Mutating a nanobody against a carboxymuconolactone decarboxylase-like protein

The target was a carboxymuconolactone decarboxylase-like domain-containing protein from Pseudomonadota.

Target sequence: MDTRDLHDKGLKLRREIFGREAVEQRMNAFGAFGEPLQNMINTYAYGDVWSRSTLPLKTKSLAAIAMTAAIGRAAELRVHVNGALTNGCTAEEIREVLLLVALYCGIPAANEGHRIAHDVLRERGAA

Starting nanobody, numbered sequentially rather than by an antibody scheme: QVQLQESGGGLVQPGGSLRLSCAASGFDFDLYIMSWVRQAPGEGREWVSYITSEKGKTYYARSVKGRFTIARDNVKNTLYLLMDSLKSDDTAVYYCARAIKGPNGKLKYNHWGQGTQVTVSS

Predicted structure:
């Protein structure tokens, strides 16, 4: 499978998780400057790592929430909370992961994590 | 631990009214979209109505609009469906379901109640 095949596979999965419009906006956000990174994201993040079957998508999403909350990557945490809800995680499961973040990584990281997760949940429930 | 329990179904004559209730427990009720979905004998599930979490916006299937009213009580964690002007076509098992918006705007249902039977017959 060549890198073009991985790219197309990854883009398909990315669109299933986040929606076509949101993915197009992200891919085009920085024009030609951002294109090589977006190709890497489609190919290797989604075409390879997220497409592997040993861990279900749901499990990968919970892990990604824990890691991005712990290291203070607020924009990526928001992405992965959205992805987690699409991948079948519940608000309750996300809350439990953020409680683990509080225990092992500190309450300030968990506070920011709770705020971001709550905002996403409100957006996905407020339509 | 998530639990949705419907009640209020029964036998009613055409033109009659019923109020369905759905008691919710084990989750933060006011974070979720709540929905009524029905299933007539031998048919697939048909969406009836939903109500959003914060602003309480209501949406209805065309077949029930103007006759049914969805409401939620976030203090009592209870969803309601007030059904007026009932017709034989409304005969079904009515399910309470919790949902969120999917990335394409359609609802994703992640928990279902047991259902309550509504029968409209003369």
């Amino acid at each position: 499978m060549d890198t073009r095949d991985l790219h197309d596979k990854g883009l398909k999965l990315r669109r299933e998780i986040f929606g076509r419009e949101a993915v197009e906006q992200r891919m085009n956000a920085f024009g030609a400057f951002g294109e090589p990174l977006q190709n890497m994201i489609n190919t290797y993040a989604y075409g390879d790592v997220w497409s592997r079957s040993t861990l279900p998508l749901k499990t990968k999403s919970l892990a990604a929430i824990a890691m991005t909350a712990a290291i203070g990557r607020a924009a990526e945490l928001r992405v992965h909370v959205n992805g987690a809800l699409t991948n079948g995680c519940t608000a309750e499961e996300i809350r439990e992961v953020l409680l683990l973040v509080a225990l092992y990584c500190g309450i300030p990281a968990a506070n920011e994590g709770h705020r971001i997760a709550h905002d996403v949940l409100r957006e996905r429930g407020a339509a | 631990q998530v639990q949705l329990q419907e009640s209020g179904g029964g036998l009613v004559q055409p033109g009659g009214s019923l109020r369905l209730s759905c008691a919710a427990s084990g989750f933060d009720f006011d974070l979720y979209i709540m929905s009524w979905v029905r299933q007539a004998p031998g048919e697939g599930r048909e969406w009836v109505s939903y109500i959003t979490s914060e602003k309480g916006k209501t949406y209805y299937a065309r077949s029930v609009k103007g006759r049914f009213t969805i409401a939620r009580d976030n203090v009592k964690n209870t969803l309601y469906l007030l059904m007026d002007s009932l017709k034989s076509d409304d005969t079904a098992v009515y399910y309470c379901a919790r949902a969120i918006k999917g990335p394409n705007g359609k609802l994703k249902y992640n928990h279902w109640g047991q259902g309550t039977q509504v029968t409209v017959s003369s």

All structures and binding effects described here were computed, and none was measured.

Design 1. Predicted affinity for the F27H, K101V variant went down relative to the starting nanobody, which remained the parent (the best design so far). Binder K101, in CDR3, had hydrogen-bonded through its backbone to target R124 and rested against A127, while binder F27 only grazed target E92. The variant could not be docked reliably. A β-branched valine may have strained the backbone at 101, but losing a phenylalanine could equally have unsettled CDR1.

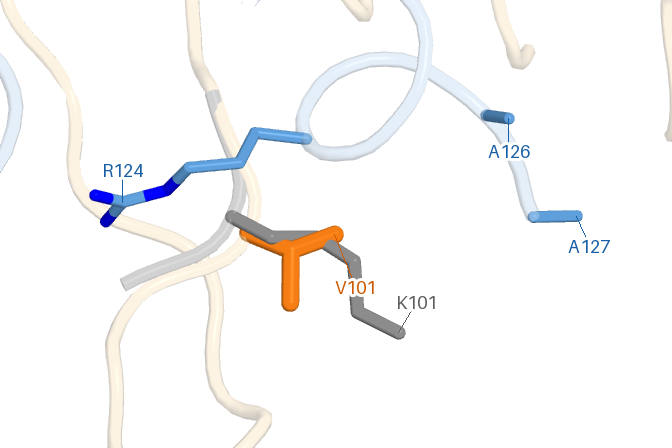
K101V beside target R124, A126 and A127, with the old side chain gray, the new one orange and target residues blue. The close-ups each come from a single predicted structure, whose polar contacts are dashed; only those that persist from model to model count as bonds in the text.

Design 2. The P103I variant seemed, in the model, to bind more strongly than the parent. This CDR3 position lay against target I17, F18 and T86 both before and after the mutation. Since the partners were unchanged, isoleucine probably fitted the same largely nonpolar patch better than the compact proline ring. P103I was carried forward.

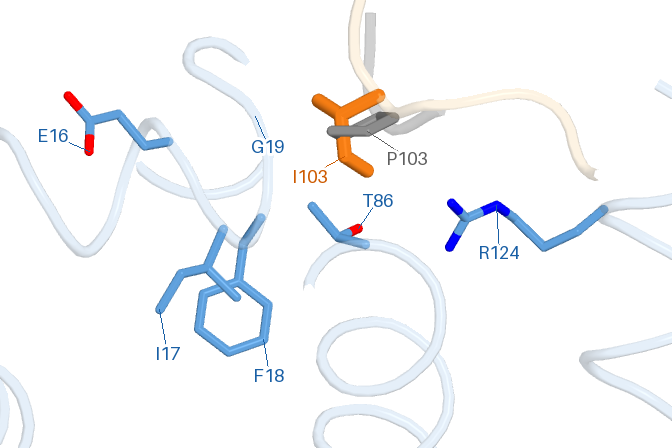
P103I with target I17, F18, G19 and T86.

Design 3. With I100L and K101R, computed binding came out far stronger than for the parent. Binder I100 had touched target L85, whereas leucine reached R124 as well. Binder R101 gave up the lysine's hydrogen bond to the target A127 backbone, but lay against R124 and added a backbone-to-backbone bond with it. Elsewhere, binder V2 met target E92, and binder Y32 lost its contacts with target A91 and E92. A closer fit around target R124 plausibly outweighed those losses, though neither mutation could be credited alone. Both entered the parent.

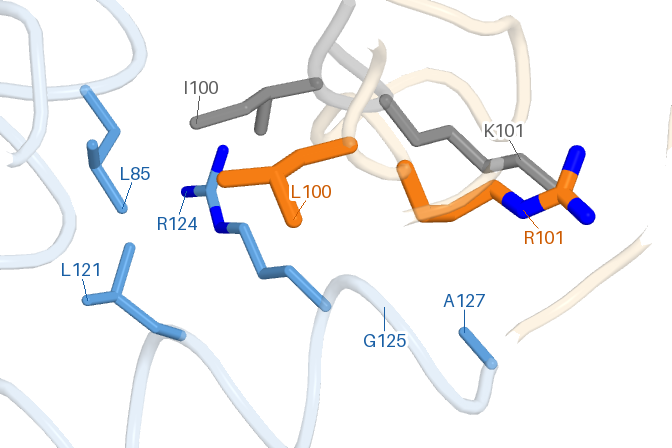
I100L and K101R with target L85, R124 and A127.

Design 4. With I33L in place, predicted binding was weaker than for the parent. Either side chain at this CDR1 position touched target G125, so the contacts did not explain the drop. Glycine lets a neighbor approach the main chain closely, and the branching of isoleucine may have suited that surface better. I33 stayed.

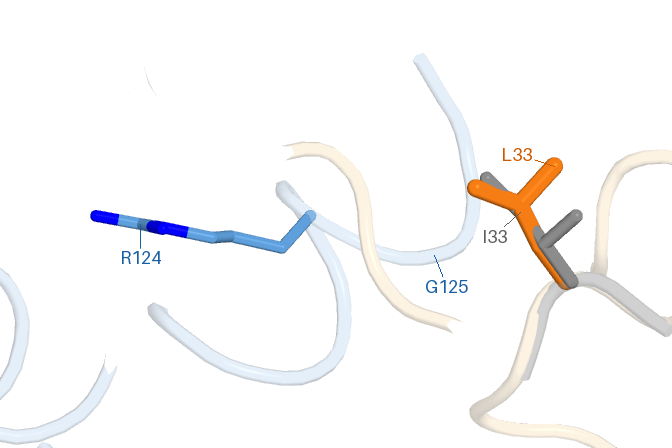
I33L next to target R124 and G125.

Design 5. According to the prediction, I33S, S53I and R98Q made the binder far worse at holding the target. In the parent, binder I33 and S53 sat against target G125, the serine hydrogen-bonded to the backbone of target G125 and A126, and binder R98 formed a salt bridge with target E92. No trustworthy complex emerged for the variant, which had lost a nonpolar side chain, the hydroxyl at 53 and a positive charge at once. Any of these could have mattered, and the parent was kept.

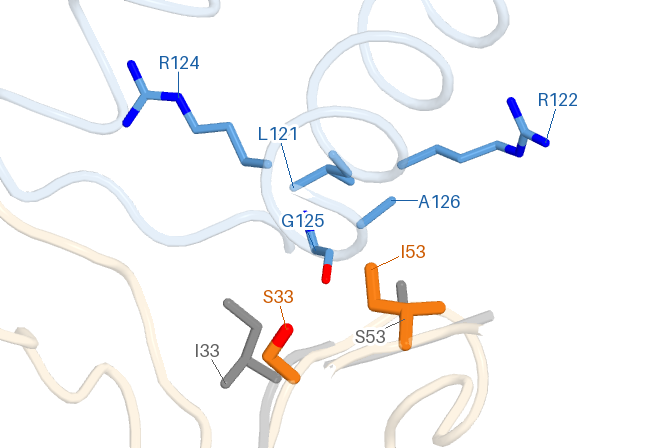
S53I and I33S laid onto the parent's pose, near target R122, G125 and A126.

Design 6. The computed change in binding for E54Q, R101Y and I103E was a large decrease. Binder E54 had paired with the charge of target R122, binder R101 had held target R124, and binder I103 had covered target F18 and T86. The variant's placement was uncertain. A carboxylate on that nonpolar patch would be costly to strip of water, which offered one possible cause among the three mutations. None was retained.

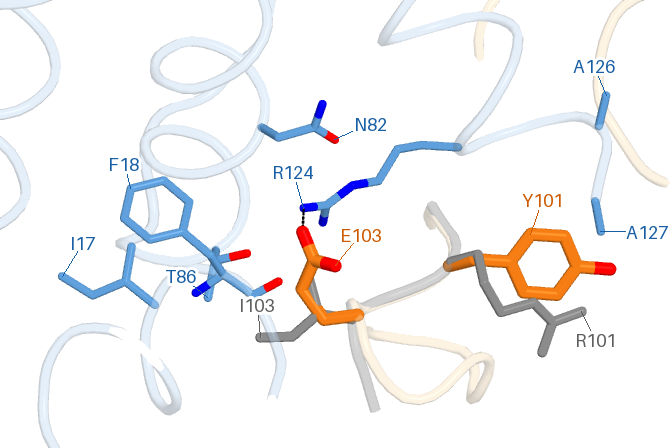
I103E and R101Y with target F18, T86, R124 and A127.

Design 7. Predicted affinity for the I33Q, R98H, G102T variant fell sharply. The parent had used I33 against target G125 and R98 against target E92, while its G102 only brushed target R124. The model settled on no dependable binding mode. Histidine, shorter than arginine and mostly neutral, was unlikely to preserve the salt bridge, although a polar residue at 33 or a less flexible loop at 102 could also have contributed. The parent stood.

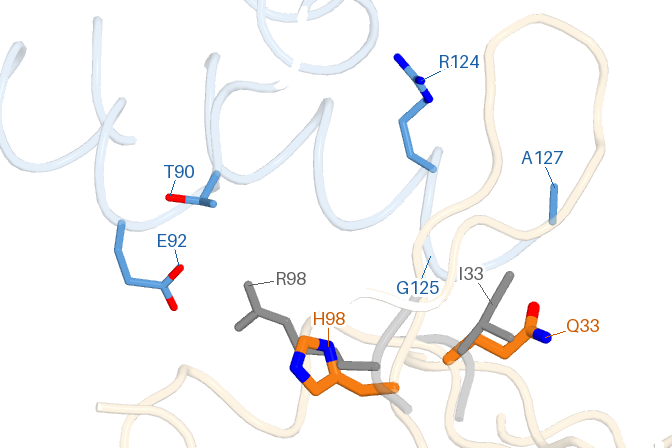
I33Q and R98H with target T90, E92 and G125.

Design 8. The T52H, I103F variant appeared in the prediction to bind far less strongly than the parent. Binder H52 touched target A127, where threonine had skimmed G125 and A126. Binder F103 kept target F18 but left T86 for G19, N82 and R124. Meanwhile, binder E54 lost its salt bridge to target R122, and binder R101 lost a hydrogen bond to target R124 while gaining one to E123. The bulky rings may have found new neighbors at the price of shifting the interface. Both mutations were dropped.

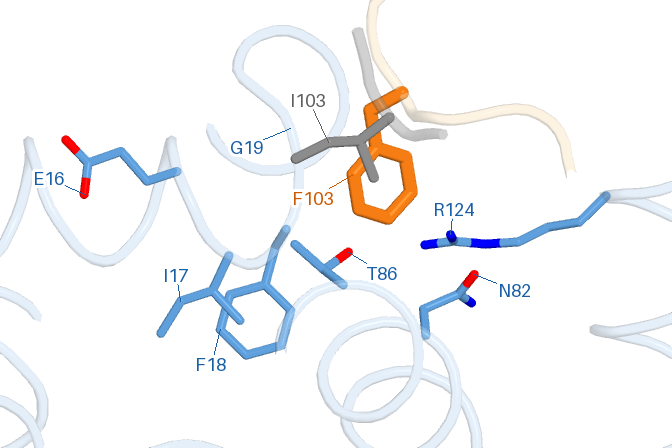
I103F among target F18, G19, N82, T86 and R124.

Design 9. With E54F and L100I, modelled binding came out far weaker than for the parent. The first mutation removed the charge that had paired with target R122, and the second replaced the leucine that had spanned target L85 and R124. The variant's structure was too uncertain to show new contacts, so either loss might have been responsible. The parent was unchanged.

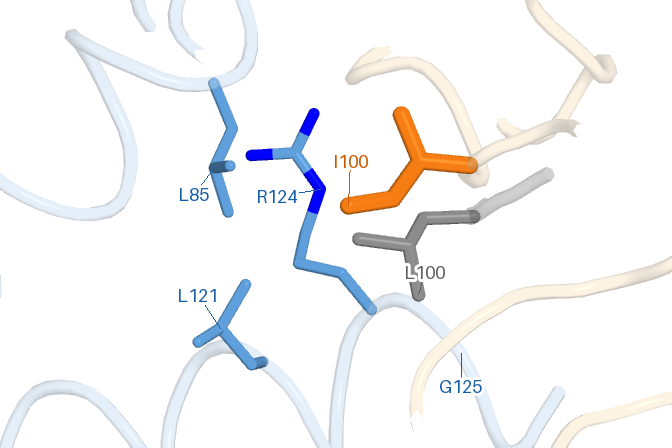
L100I with target L85, L121 and R124.

Design 10. With E54F, L100I and R101L in place, binding was expected to be much weaker than for the parent. Binder F54 still touched target R122, but without a salt bridge. Binder I100 kept the leucine's partners, and L101 kept the backbone bonds to target R124 while losing A127. Binder V2, L31 and S53 also lost contacts, and binder D28 moved against target E92, forming a backbone hydrogen bond but bringing like charges together. Poorer electrostatics probably contributed, and the variant was set aside.

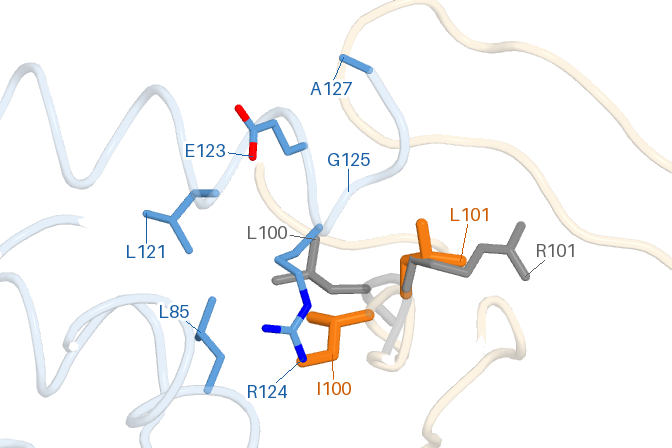
R101L and L100I with target L85, R124 and A127.

Design 11. By the prediction, S53E left the binder far worse at holding the target. This CDR2 serine had nestled against target G125 and hydrogen-bonded to the backbone of G125 and A126. The variant could not be placed with confidence, but the single mutation showed that position 53 mattered by itself. Glutamate was probably too long for the space, and its carboxylate could not donate a hydrogen bond to a carbonyl as a hydroxyl can. S53 stayed.

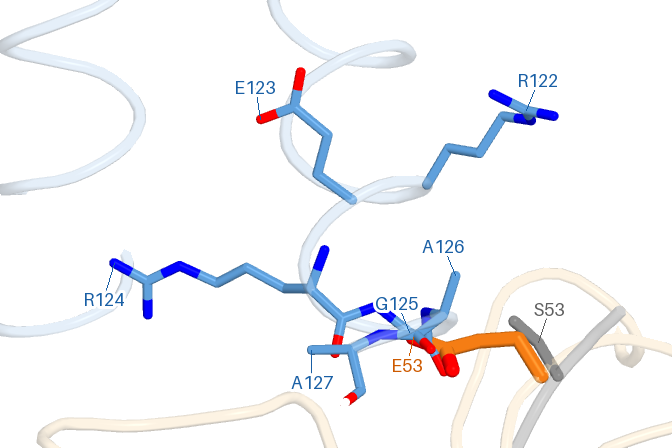
S53E superimposed on the parent's pose, with target R122, G125 and A126.

Design 12. For E54D, L107P and N110S, the predicted change in binding was an increase. The shorter binder D54 gave up the salt bridge to target R122, instead touching A126 and hydrogen-bonding to the A127 backbone. Binder T52 and K57 also closed in on the target's C-terminal end, although binder R101 lost contact with target A127. Binder position 107 had no lasting contact before or after, and 110 lost only a faint one with target T90. A snugger CDR2 was a plausible cause, but the other two mutations may have helped by shaping CDR3. All three passed into the parent.

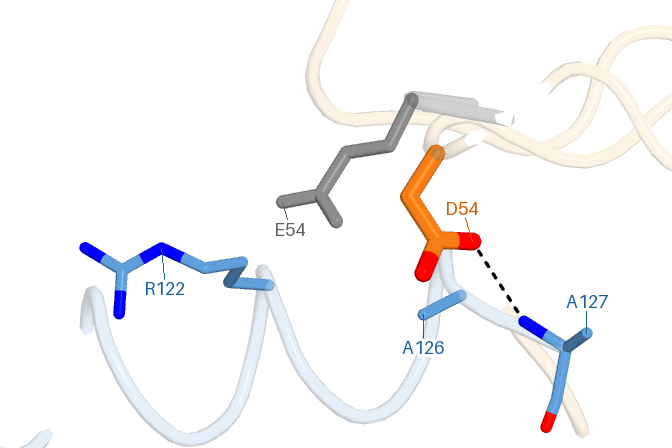
E54D with target R122, A126 and A127.

Design 13. Predicted affinity for the D54V, R101D, I103R variant dropped steeply. In the parent, binder D54 had held target A126 and A127, binder R101 had bonded to target E123 and R124, and binder I103 had covered target I17, F18, G19 and T86. No reliable arrangement was found for the variant. Removing a polar group, reversing a charge and placing a charge on a nonpolar patch could each have done harm. The parent was retained.

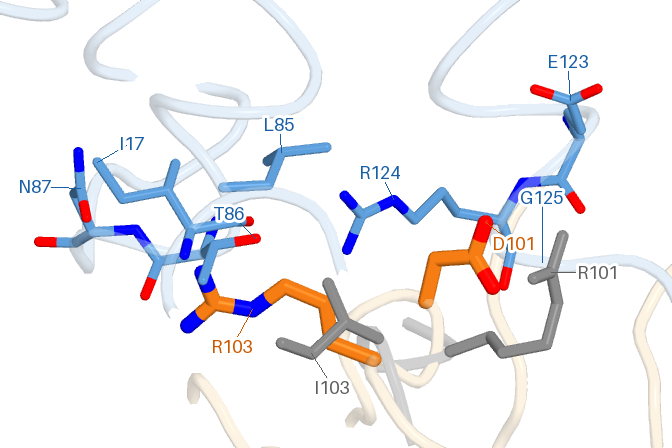
I103R and R101D laid onto the parent's pose, with target I17, T86, E123 and R124.

Design 14. The T52R, D54E, R101F variant seemed, as modelled, to bind much less strongly than the parent. Binder R52 hydrogen-bonded to the backbone of target A126 and A127 in place of threonine's close packing, and binder E54 only grazed target R122 and A126. Binder F101 kept the backbone bonds to target R124 but lost the bond to E123. Binder K108 gained bonds to target L85 and T86, yet binder I103 slipped off target I17 and T86, and binder K57 off target A127. The new hydrogen bonds apparently did not repay the lost fit, and the parent stood.

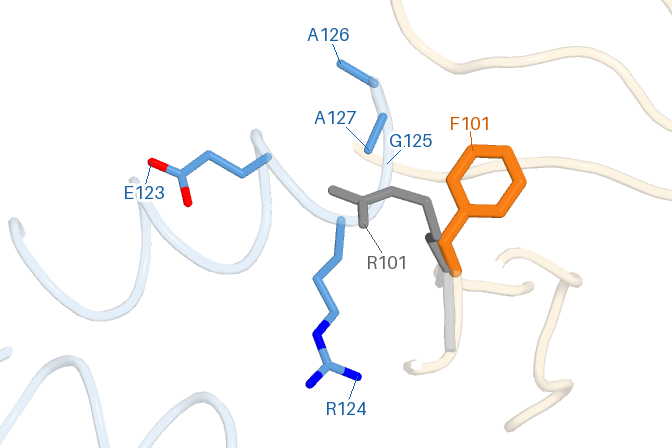
R101F with target E123, R124, G125 and A127.

Design 15. With I33V and D54F, computed binding came out far weaker than for the parent. Binder V33 still met target G125, but F54 found no stable partner to replace target A126 and A127. Binder T52, K57 and I103 lost target A126, A127 and I17, respectively. This suggested a loosened hold on the target's tail, though a cost from the smaller valine could not be excluded. Neither mutation was kept.

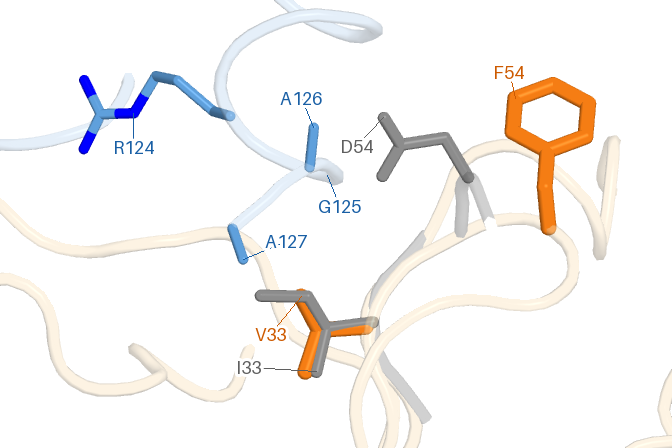
D54F and I33V with target G125, A126 and A127.

Design 16. With R101F and I103G in place, predicted binding was much weaker than for the parent. Binder G103, lacking a side chain, lost target I17 and F18 and only skimmed G19, T86 and R124. Binder F101 preserved the backbone bonds to target R124 and touched A126, but lost the bond to E123, and binder T52 and D54 loosened on the target's tail. Uncovering the nonpolar patch was a likely cost, though it could not be separated from the loss of arginine. The parent remained.

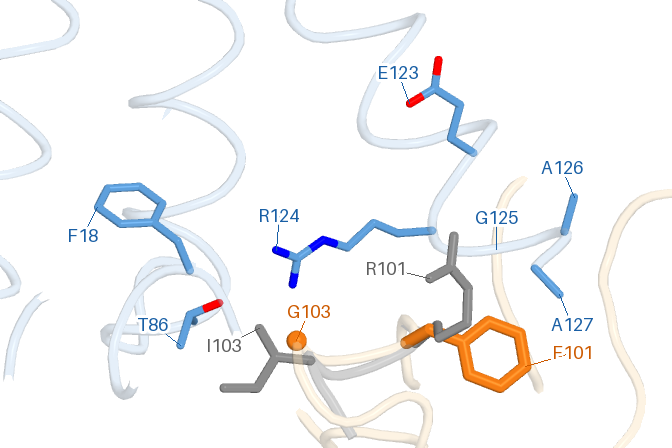
R101F and I103G with target F18, T86, E123 and R124.

The best design overall was design 12, carrying E54D, I100L, K101R, P103I, L107P and N110S. It was predicted to bind far better than the starting nanobody, and its interface was modelled with confidence.

Final sequence: QVQLQESGGGLVQPGGSLRLSCAASGFDFDLYIMSWVRQAPGEGREWVSYITSDKGKTYYARSVKGRFTIARDNVKNTLYLLMDSLKSDDTAVYYCARALRGINGKPKYSHWGQGTQVTVSS

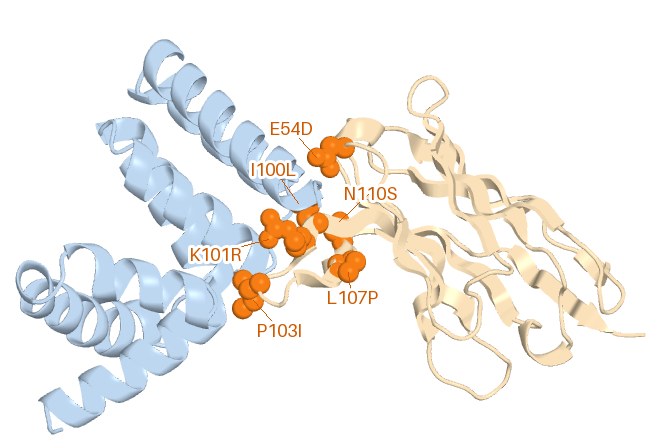
The final complex, with the target pale blue, the binder pale orange and side chains that differ from the start as orange spheres.

The predictions favored a binder that held the target's C-terminal residues, E123 to A127, while covering the nearby nonpolar surface. In CDR3, this meant isoleucine at 103 against target I17, F18 and T86, the only gain traced to a single mutation. It also meant leucine at 100 together with arginine at 101 around target L85 and R124. Binder R98 supplied a positive charge opposite target E92, although it was never changed alone.

In CDR1 and CDR2, the predictions favored isoleucine at 33 and a small hydrogen-bond donor, serine, at 53, both against target G125, with the short polar T52 and D54 beside the target's last residues. The clearest things to avoid were glutamate at 53 and even the conservative leucine at 33. On the less direct evidence of combined mutations, the predictions also disfavored bulky residues at 52 and 54, loss of arginine at 98 or 101, and a charged residue, phenylalanine or glycine at 103.